Interviewer: The target is the epsilon subunit of F1 ATP synthase from Mycoplasmatota, or possibly one domain of it: MLTKNTTHLKITVPNGIFYEGDVEIVTLKTPSGYIGIQKGRSPLFSSIEIGVLTIGHSTDDNHIKCYIGGGLVYVEKDKVNIITDDIINIDNIDISRAQKDKENIEMVLSNNKDTIDILKLETKLKKTLYRIQSYNLYKKQ

The starting binder is a nanobody: QVQLQESGGGLVQAGGSLRLSCAASGSISSNYNMTWYRQAPGKQREWVATMNPNDNTNYASSVEGRFTLSRDNAKNTVYLQMNSLKPEDTAVYYCNLFGNGGSYWGQGTQVTVSS

Folding the sequences together gives this model.
């Protein structure tokens, strides 16, 4: 008798449910680095760092890779709850818009280096660069 | 921009079958998740099944082996085949499409399984 070794993943965004299902693993970046969350993981509450969120094992043909620009993860027994306002399947990234956003942010930064807004602009640039990088590395052909 | 219409619900005896349909007016790209939820009176909405853009399916343990998702891209329709129905499957069934352009919900279709 084989028993599936899964945890229930729910990813919620402001306009609804981005993903819900039973998954073998979800991988995401925390302040301590990338972690894999599987069934039986100890309870965890953490912020999510800018990076790649992977649903399923990276070696499986049907895994899903997403850019995620931040959020919160709450791990319970056999449940993983993620709340974020900045997630997209890498295959859905509009690379032309992302390149244009990069150029616009770089232009604003070079003109306005001494304001409180520089930290917000640098965060936006980091997200945009990560979106582009993730697309270039993982966009399925 | 996209509207979803569930159909195929009804009254059926235990052990019977129904096929639910979720038809989209207009076209979301092929990169969408289709998820079925259900809600019985006085209970929280529960996840039933998900179909990924790659046609991979994922089922709640309470329905695995009895329910099957399928898709007809020519009709922009996703189906939920429900076999070996039980009274505890009685609920309003909702479909959700999530993909490019947003998240869309249908209005629901009633499934009633009598003993």
């Amino acid at each position: 008798m084989l028993t599936k070794n899964t945890t229930h993943l729910k990813i919620t965004v402001p306009n609804g449910i981005f993903y819900e299902g039973d998954v073998e693993i979800v991988t995401l970046k925390t302040p301590s680095g990338y972690i894999g969350i599987q069934k039986g993981r100890s309870p965890l509450f953490s912020s999510i760092e800018i990076g790649v969120l992977t649903i399923g094992h990276s070696t499986d043909d049907n895994h899903i890779k997403c850019y995620i620009g931040g959020g919160l993860v709450y791990v319970e027994k056999d449940k993983v709850n993620i709340i974020t306002d900045d997630i997209i399947n890498i295959d859905n990234i509009d690379i032309s818009r992302a390149q244009k956003d990069k150029e616009n942010i770089e232009m604003v930064l070079s003109n306005n280096k001494d304001t409180i807004d520089i930290l917000k602009l640098e965060t936006k640039l980091k997200k945009t660069l990560y979106r582009i990088q993730s697309y270039n590395l993982y966009k399925k052909q | 921009q996209v509207q979803l219409q569930e159909s195929g619900g009804g009254l059926v005896q235990a052990g019977g079958s129904l096929r639910l349909s979720c038809a989209a007016s207009g076209s979301i790209s092929s990169n969408y998740n289709m998820t079925w939820y259900r809600q019985a009176p006085g209970k929280q909405r529960e996840w039933v099944a998900t179909m990924n853009p790659n046609d991979n399916t994922n089922y709640a343990s309470s329905v695995e082996g009895r329910f099957t998702l399928s898709r007809d891209n020519a009709k922009n329709t996703v189906y939920l085949q429900m076999n070996s129905l039980k009274p505890e499957d009685t609920a309003v069934y909702y479909c959700n499409l999530f993909g490019n352009g947003g998240s869309y919900w249908g209005q629901g279709t009633q499934v009633t399984v009598s003993s």

Numbering each chain sequentially, how does it sit?

Designer: Every structure and outcome here is computed by a model, and none is measured. The nanobody lies along a target strand, with Asn33 hydrogen-bonding to the backbone of Phe18, Trp47 and Thr50 to that of Glu20, and Asn58 to that of Asp22. Binder Phe98 rests on Val13, Ile17 and Phe18. From the framework, Tyr37 bonds to target Glu20, and Glu64 forms a salt bridge with target Lys4.

Interviewer: What happens with N33S in CDR1 and N100F in CDR3?

Designer: Predicted affinity is far lower, and the model cannot place the mutant reliably. Asn33 bonds to the target's Phe18 backbone, which a shorter serine may not reach. Asn100 only grazes target Asn92, and a ring may fit poorly there. Either could be responsible.

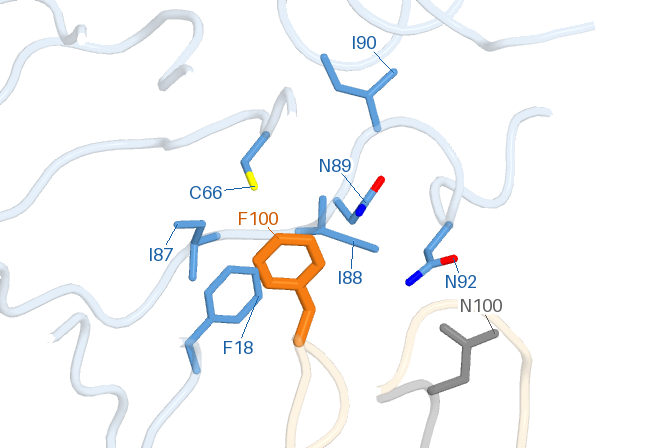
N100F overlaid on the earlier pose near Phe18, Ile87 and Asn92, with the old side chain gray, the new one orange and target residues blue. Throughout, dashed lines are the polar contacts of just the one model drawn; the description keeps to bonds found in a majority of the models.

Interviewer: And N33I with T50Y, in CDR2?

Designer: That ranks far worse, with no dependable pose. Both original residues bond to the target backbone, at Phe18 and Glu20. Isoleucine's side chain cannot hydrogen-bond, and tyrosine is much bulkier than threonine, so both anchors may suffer.

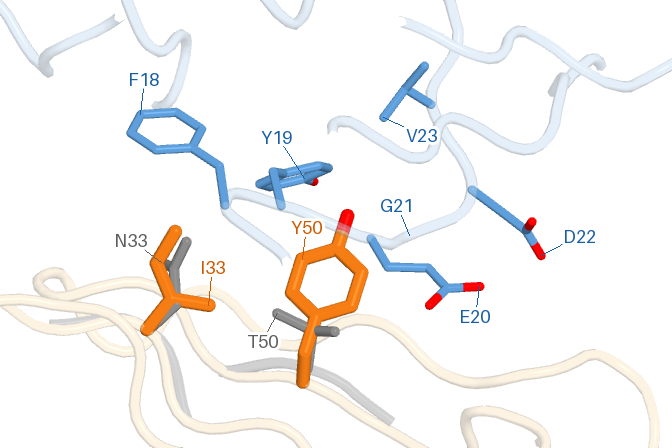
T50Y and N33I on the earlier pose, beside target Phe18, Tyr19 and Glu20.

Interviewer: How about N56Q and N58K, both in CDR2?

Designer: They are predicted to diminish binding sharply. Asn56 lies against target Asn62, while Asn58 touches Asp22 and bonds to its backbone. Lysine near an aspartate sounds attractive, but may sacrifice that short-range bond. With no trustworthy pose, this remains a guess.

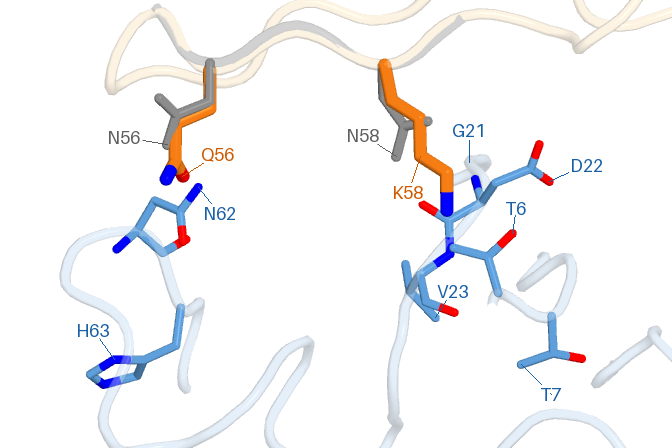
N58K and N56Q on the earlier pose, near target Asp22 and Asn62.

Interviewer: What of N31Y and N33E in CDR1, plus N54S in CDR2?

Designer: Predicted affinity decreases steeply, and the placement is uncertain. Asn31 bonds to target Asn92 and Asn33 to the Phe18 backbone, whereas Asn54 has no consistent partner. Glutamate cannot donate a hydrogen bond as asparagine can, which is one plausible cause.

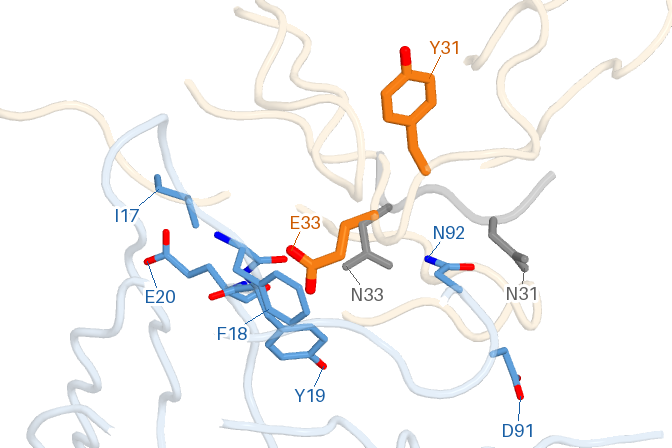
N33E and N31Y on the earlier pose, with target Phe18, Asp91 and Asn92.

Interviewer: What does N100L do alone?

Designer: It is expected to hurt badly, leaving no convincing pose. Asn100's faint contact with target Asn92 doesn't explain that. Since the phenylalanine mutant also fares poorly, this position may need polarity, or asparagine's ability to support a tight turn.

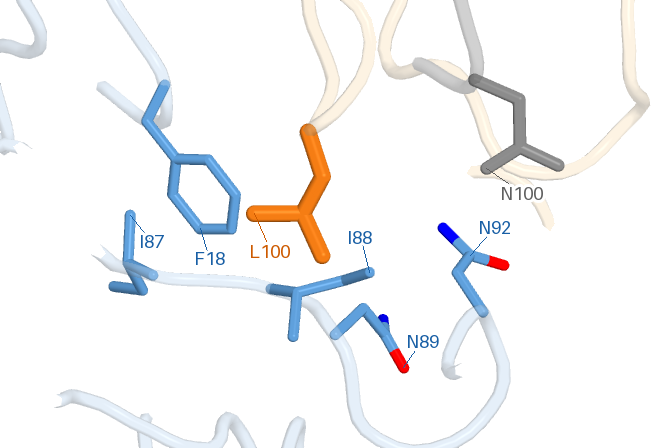
N100L on the earlier pose, near target Phe18, Ile87 and Asn92.

Interviewer: And T50N?

Designer: This mutant ranks worse and has no reliable placement. Asparagine is polar too, but its amide may not reproduce the geometry of Thr50's bond to the target's Glu20 backbone.

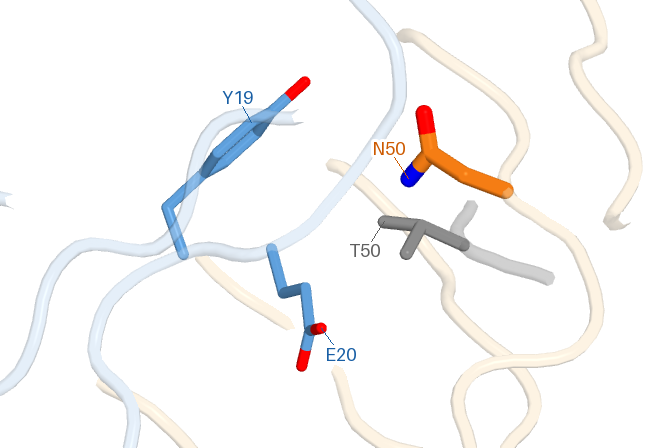
T50N beside target Tyr19 and Glu20.

Interviewer: Suppose N33S comes with F98S and S103L in CDR3.

Designer: Predicted affinity is much lower, with the pose unresolved. Serine at 98 removes the ring covering target Val13, Ile17 and Phe18, and Asn33's backbone bond is also at risk. Ser103 only brushes target Asn15 and Gly16. The three effects can't be separated.

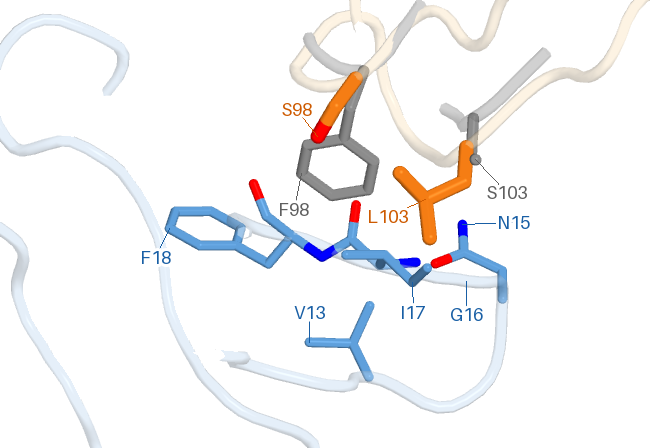
S103L and F98S on the earlier pose, by target Val13, Gly16, Ile17 and Phe18.

Interviewer: What about T50K?

Designer: It is predicted to diminish binding greatly, and the model settles on no pose. Target Glu20 is acidic, but Thr50 bonds to its backbone. Together with T50N, this suggests that a compact hydroxyl suits the spot better than a longer polar or charged group.

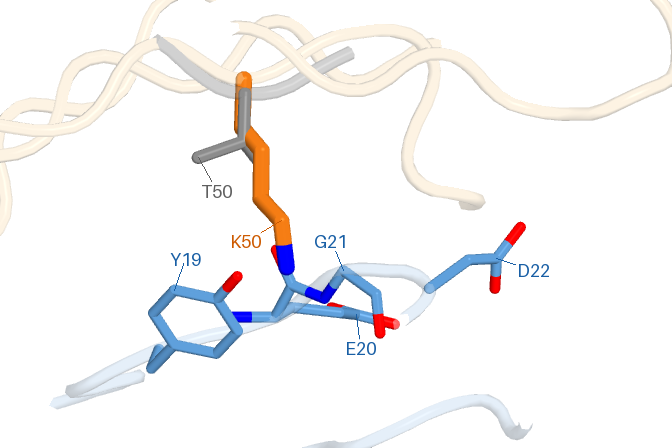
T50K on the earlier pose, alongside target Tyr19, Glu20 and Asp22.

Interviewer: How does N52M, in CDR2, fare?

Designer: Predicted affinity increases. Asn52 hardly reaches target Tyr19 and Ile64, whereas methionine nestles against both, and binder Asn56 gains a bond to the target's Asn62 backbone. A flexible, nonpolar side chain appears to suit this hydrophobic patch. This mutant becomes the incumbent, the best design so far and the basis for comparison.

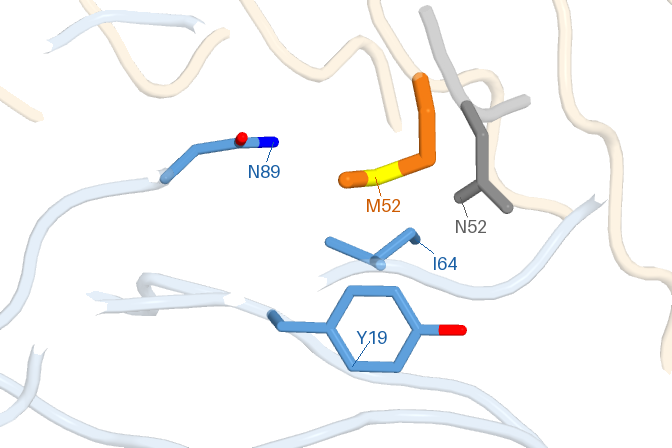
N52M with target Tyr19, Ile64 and Asn89.

Interviewer: What if it takes N31K, with N96Q in CDR3?

Designer: The pair ranks better, and both are kept. Asn31 rests on target Asn92; lysine lies against Asp91 and bonds to Asn92 through its own backbone, despite the like charge of target Lys139 nearby. Asn96 has no regular contact, but the longer glutamine reaches the Ile17 backbone. Binder Thr50 and Trp105 also gain packing on Tyr19 and Ile17, respectively. Either mutation could supply the gain.

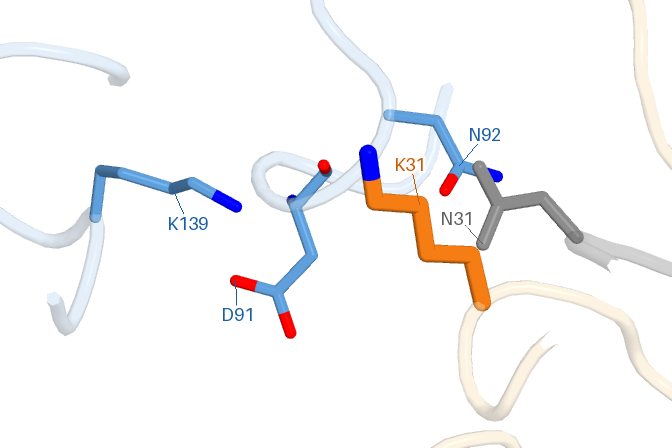
N31K near target Asp91, Asn92 and Lys139.

Interviewer: And F98L with G102F, both in CDR3?

Designer: They are expected to hurt. Phe98 covers target Val13 and Phe18, but leucine keeps only Phe18. Gly102 skims target Asn15, and the ring replacing it finds no lasting partner. Binder Ser103 and Trp105 also lose their packing on Gly16 and Ile17, so the loop seems to cover less of the target.

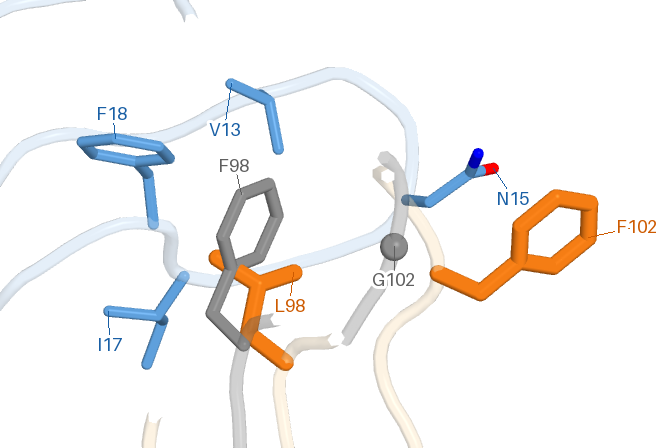
F98L and G102F around target Val13, Asn15 and Phe18.

Interviewer: What comes of N54H, N56H and F98W?

Designer: Predicted affinity is higher, making this the incumbent. Position 54 trades target Asn62 for a hydrogen bond and packing with Asp91. His56 bonds to the Asn62 backbone and to Tyr19, and lies against Tyr19 and Ile64; histidine offers both a flat face and polar nitrogens. Trp98 retains Val13 and Phe18.

Elsewhere, Met52 reaches target Phe18, Gln96 settles on Ile17 and Ser103 bonds to the Pro14 backbone, though Ser103 and Trp105 lose their packing on Gly16 and Ile17. The credit belongs to the set.

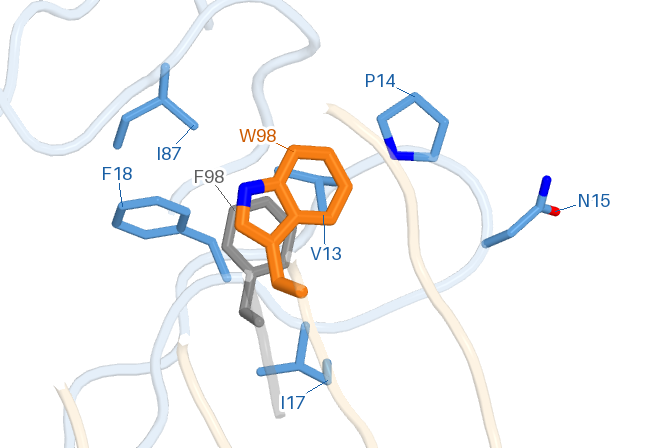
F98W among target Val13, Ile17, Phe18 and Ile87.

Interviewer: What about S103A?

Designer: Predicted affinity is essentially unchanged, and the incumbent stays. Serine bonds to the target's Pro14 backbone and touches Asn15; alanine rests on Gly16 instead, and Trp98 loses target Val13. The hydroxyl therefore looks dispensable.

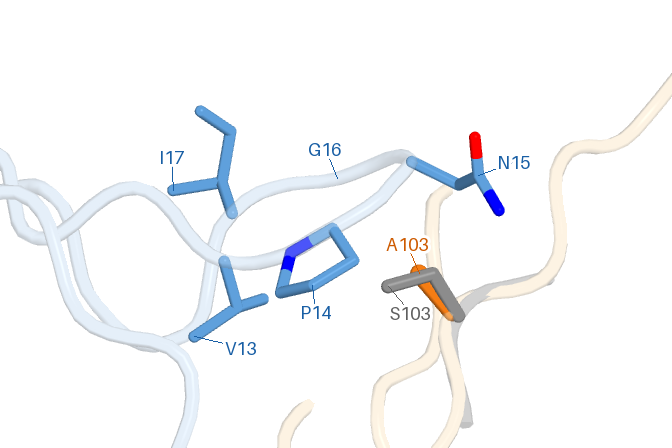
S103A beside target Pro14, Asn15 and Gly16.

Interviewer: And K31Y with W98R?

Designer: That mutant ranks far worse. Lys31 bonds to the target's Asp91 backbone and to Asn92, while tyrosine holds no stable contact. Arg98 keeps target Phe18 but loses Val13, and brings a charge to a nonpolar patch. The contacts of Met52 with Phe18, Gln96 with Ile17's surface and Ser103 with Pro14 also go. Both mutations may contribute.

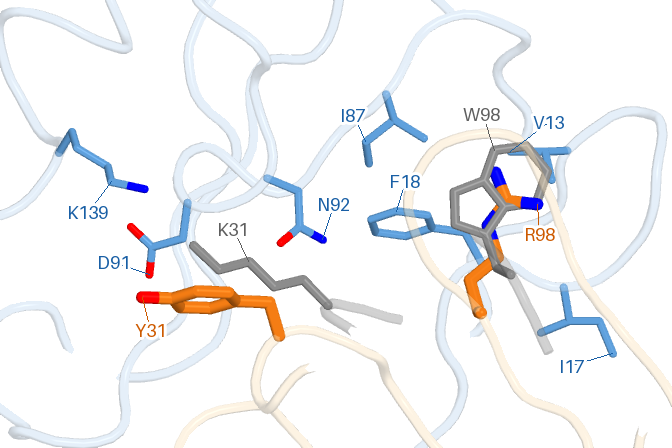
W98R and K31Y with target Val13, Phe18, Asp91 and Asn92.

Interviewer: How do T50K, N58S and Y59N do together in CDR2?

Designer: Predicted affinity decreases drastically, and no firm pose emerges. In the incumbent, Thr50 engages target Tyr19 and Glu20, Asn58 engages Tyr19, Gly21 and Asp22, and Tyr59 scarcely meets Asp22. T50K alone is damaging in the starting design, so it may be enough here.

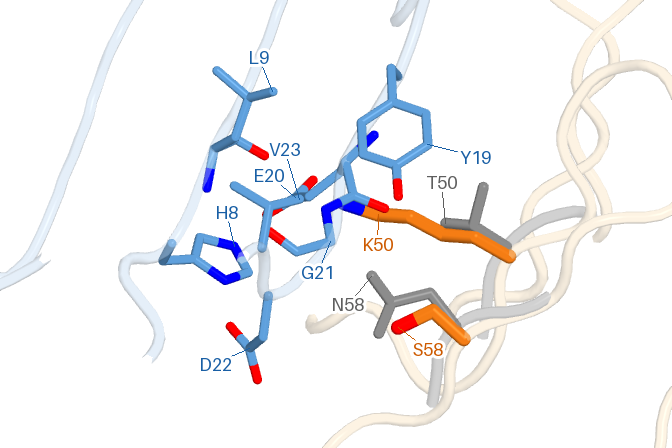
N58S and T50K on the earlier pose, along target Tyr19 through Asp22.

Interviewer: What about K31R and S103R?

Designer: They are expected to hurt severely, and the placement is unreliable. Arginine keeps Lys31's charge but may fit differently by target Asp91, Asn92 and Lys139. At 103, where alanine is tolerated, it might crowd target Pro14 and Asn15. Neither explanation is isolated.

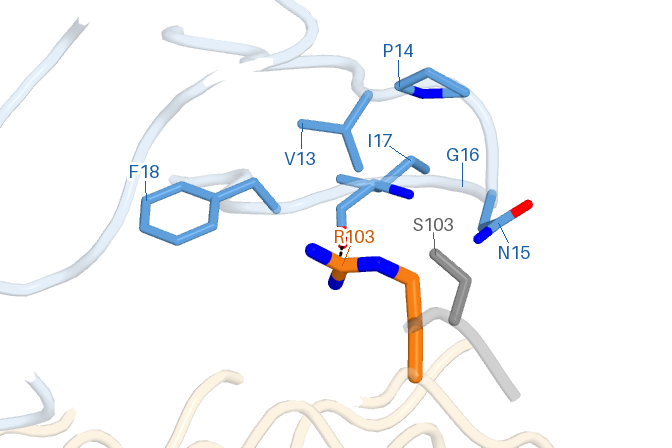
S103R near target Pro14, Asn15 and Gly16.

Interviewer: And K31Y with H56Q?

Designer: Predicted affinity is lower. Tyr31 touches target Asn92 but lacks lysine's hydrogen bonds. Gln56 bonds to the Asn62 and His63 backbones and keeps Ile64, yet gives up histidine's hold on Tyr19. Met52 loses target Phe18, and Ser103 switches its bond from Pro14 to Asn15. The new bonds apparently don't cover the losses.

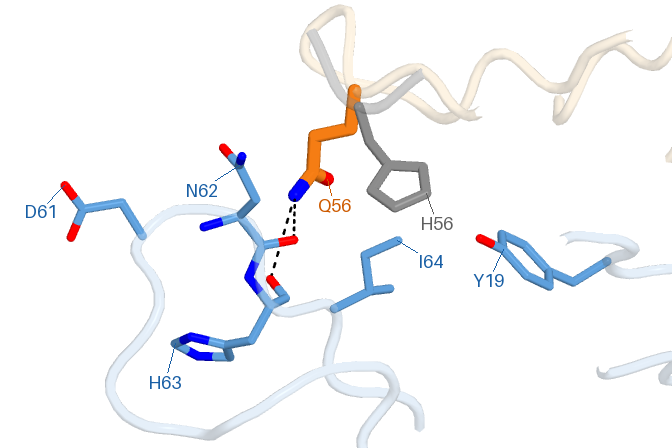
H56Q among target Tyr19, Asn62, His63 and Ile64.

Interviewer: What happens with K31H and T50R?

Designer: The mutant ranks far worse and adopts a different pose. Position 31 leaves target Asp91 and Asn92 for Asn15, Gly16 and Ile17. Position 50 leaves Tyr19 and Glu20 for Asn62 and Ile64. Arginine may be too long for threonine's place against the strand, as lysine seems to be, though His31 could share the blame.

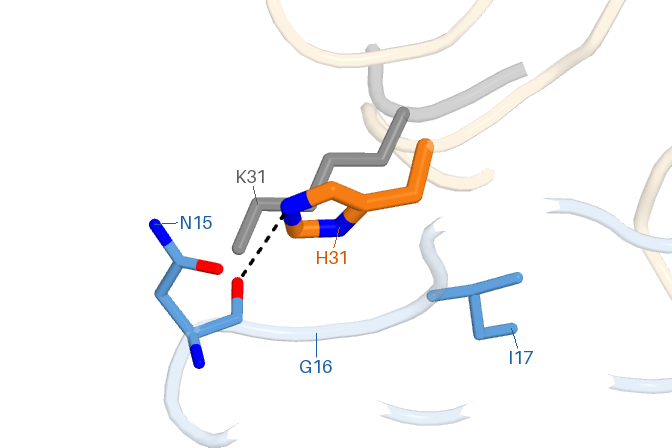
K31H by target Asn15, Gly16 and Ile17, with the old binder laid onto the new pose.

Interviewer: Which design comes out best overall?

Designer: The one carrying N31K, N52M, N54H, N56H, N96Q and F98W. Its predicted affinity is far higher than the start's, with moderate confidence in the modelled interface: QVQLQESGGGLVQAGGSLRLSCAASGSISSKYNMTWYRQAPGKQREWVATMMPHDHTNYASSVEGRFTLSRDNAKNTVYLQMNSLKPEDTAVYYCQLWGNGGSYWGQGTQVTVSS

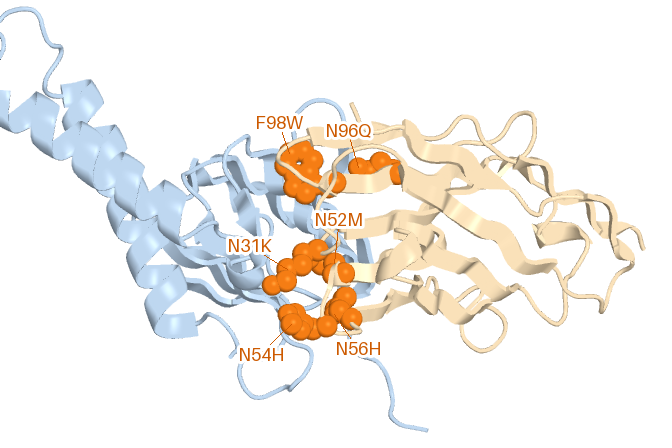
The whole final complex, with the target pale blue, the binder pale orange and side chains that differ from the start as orange spheres.

Interviewer: So what does this target want from a binder?

Designer: The predictions favor compact polar side chains facing the strand backbone from Phe18 to Asp22: Thr50 most clearly, and probably Asn33 and Asn58, which change only alongside other mutations. Framework Tyr37, Trp47 and Glu64 keep their partners, though their importance is untested.

Beside that strand, the predictions favor nonpolar cover, with methionine at 52 on target Tyr19 and Ile64 and an aromatic at 98 on Val13 and Phe18. Lys31, His54, His56 and Gln96 add polar contacts and packing, but their support comes from combinations. Position 103 accepts serine or alanine.

The mutations to avoid are longer side chains at 50, hydrophobic ones at 100 and, less certainly, loss of the ring at 98 or the lysine at 31. A nearby acidic residue is not reason enough to add positive charge where the existing bond is to its backbone.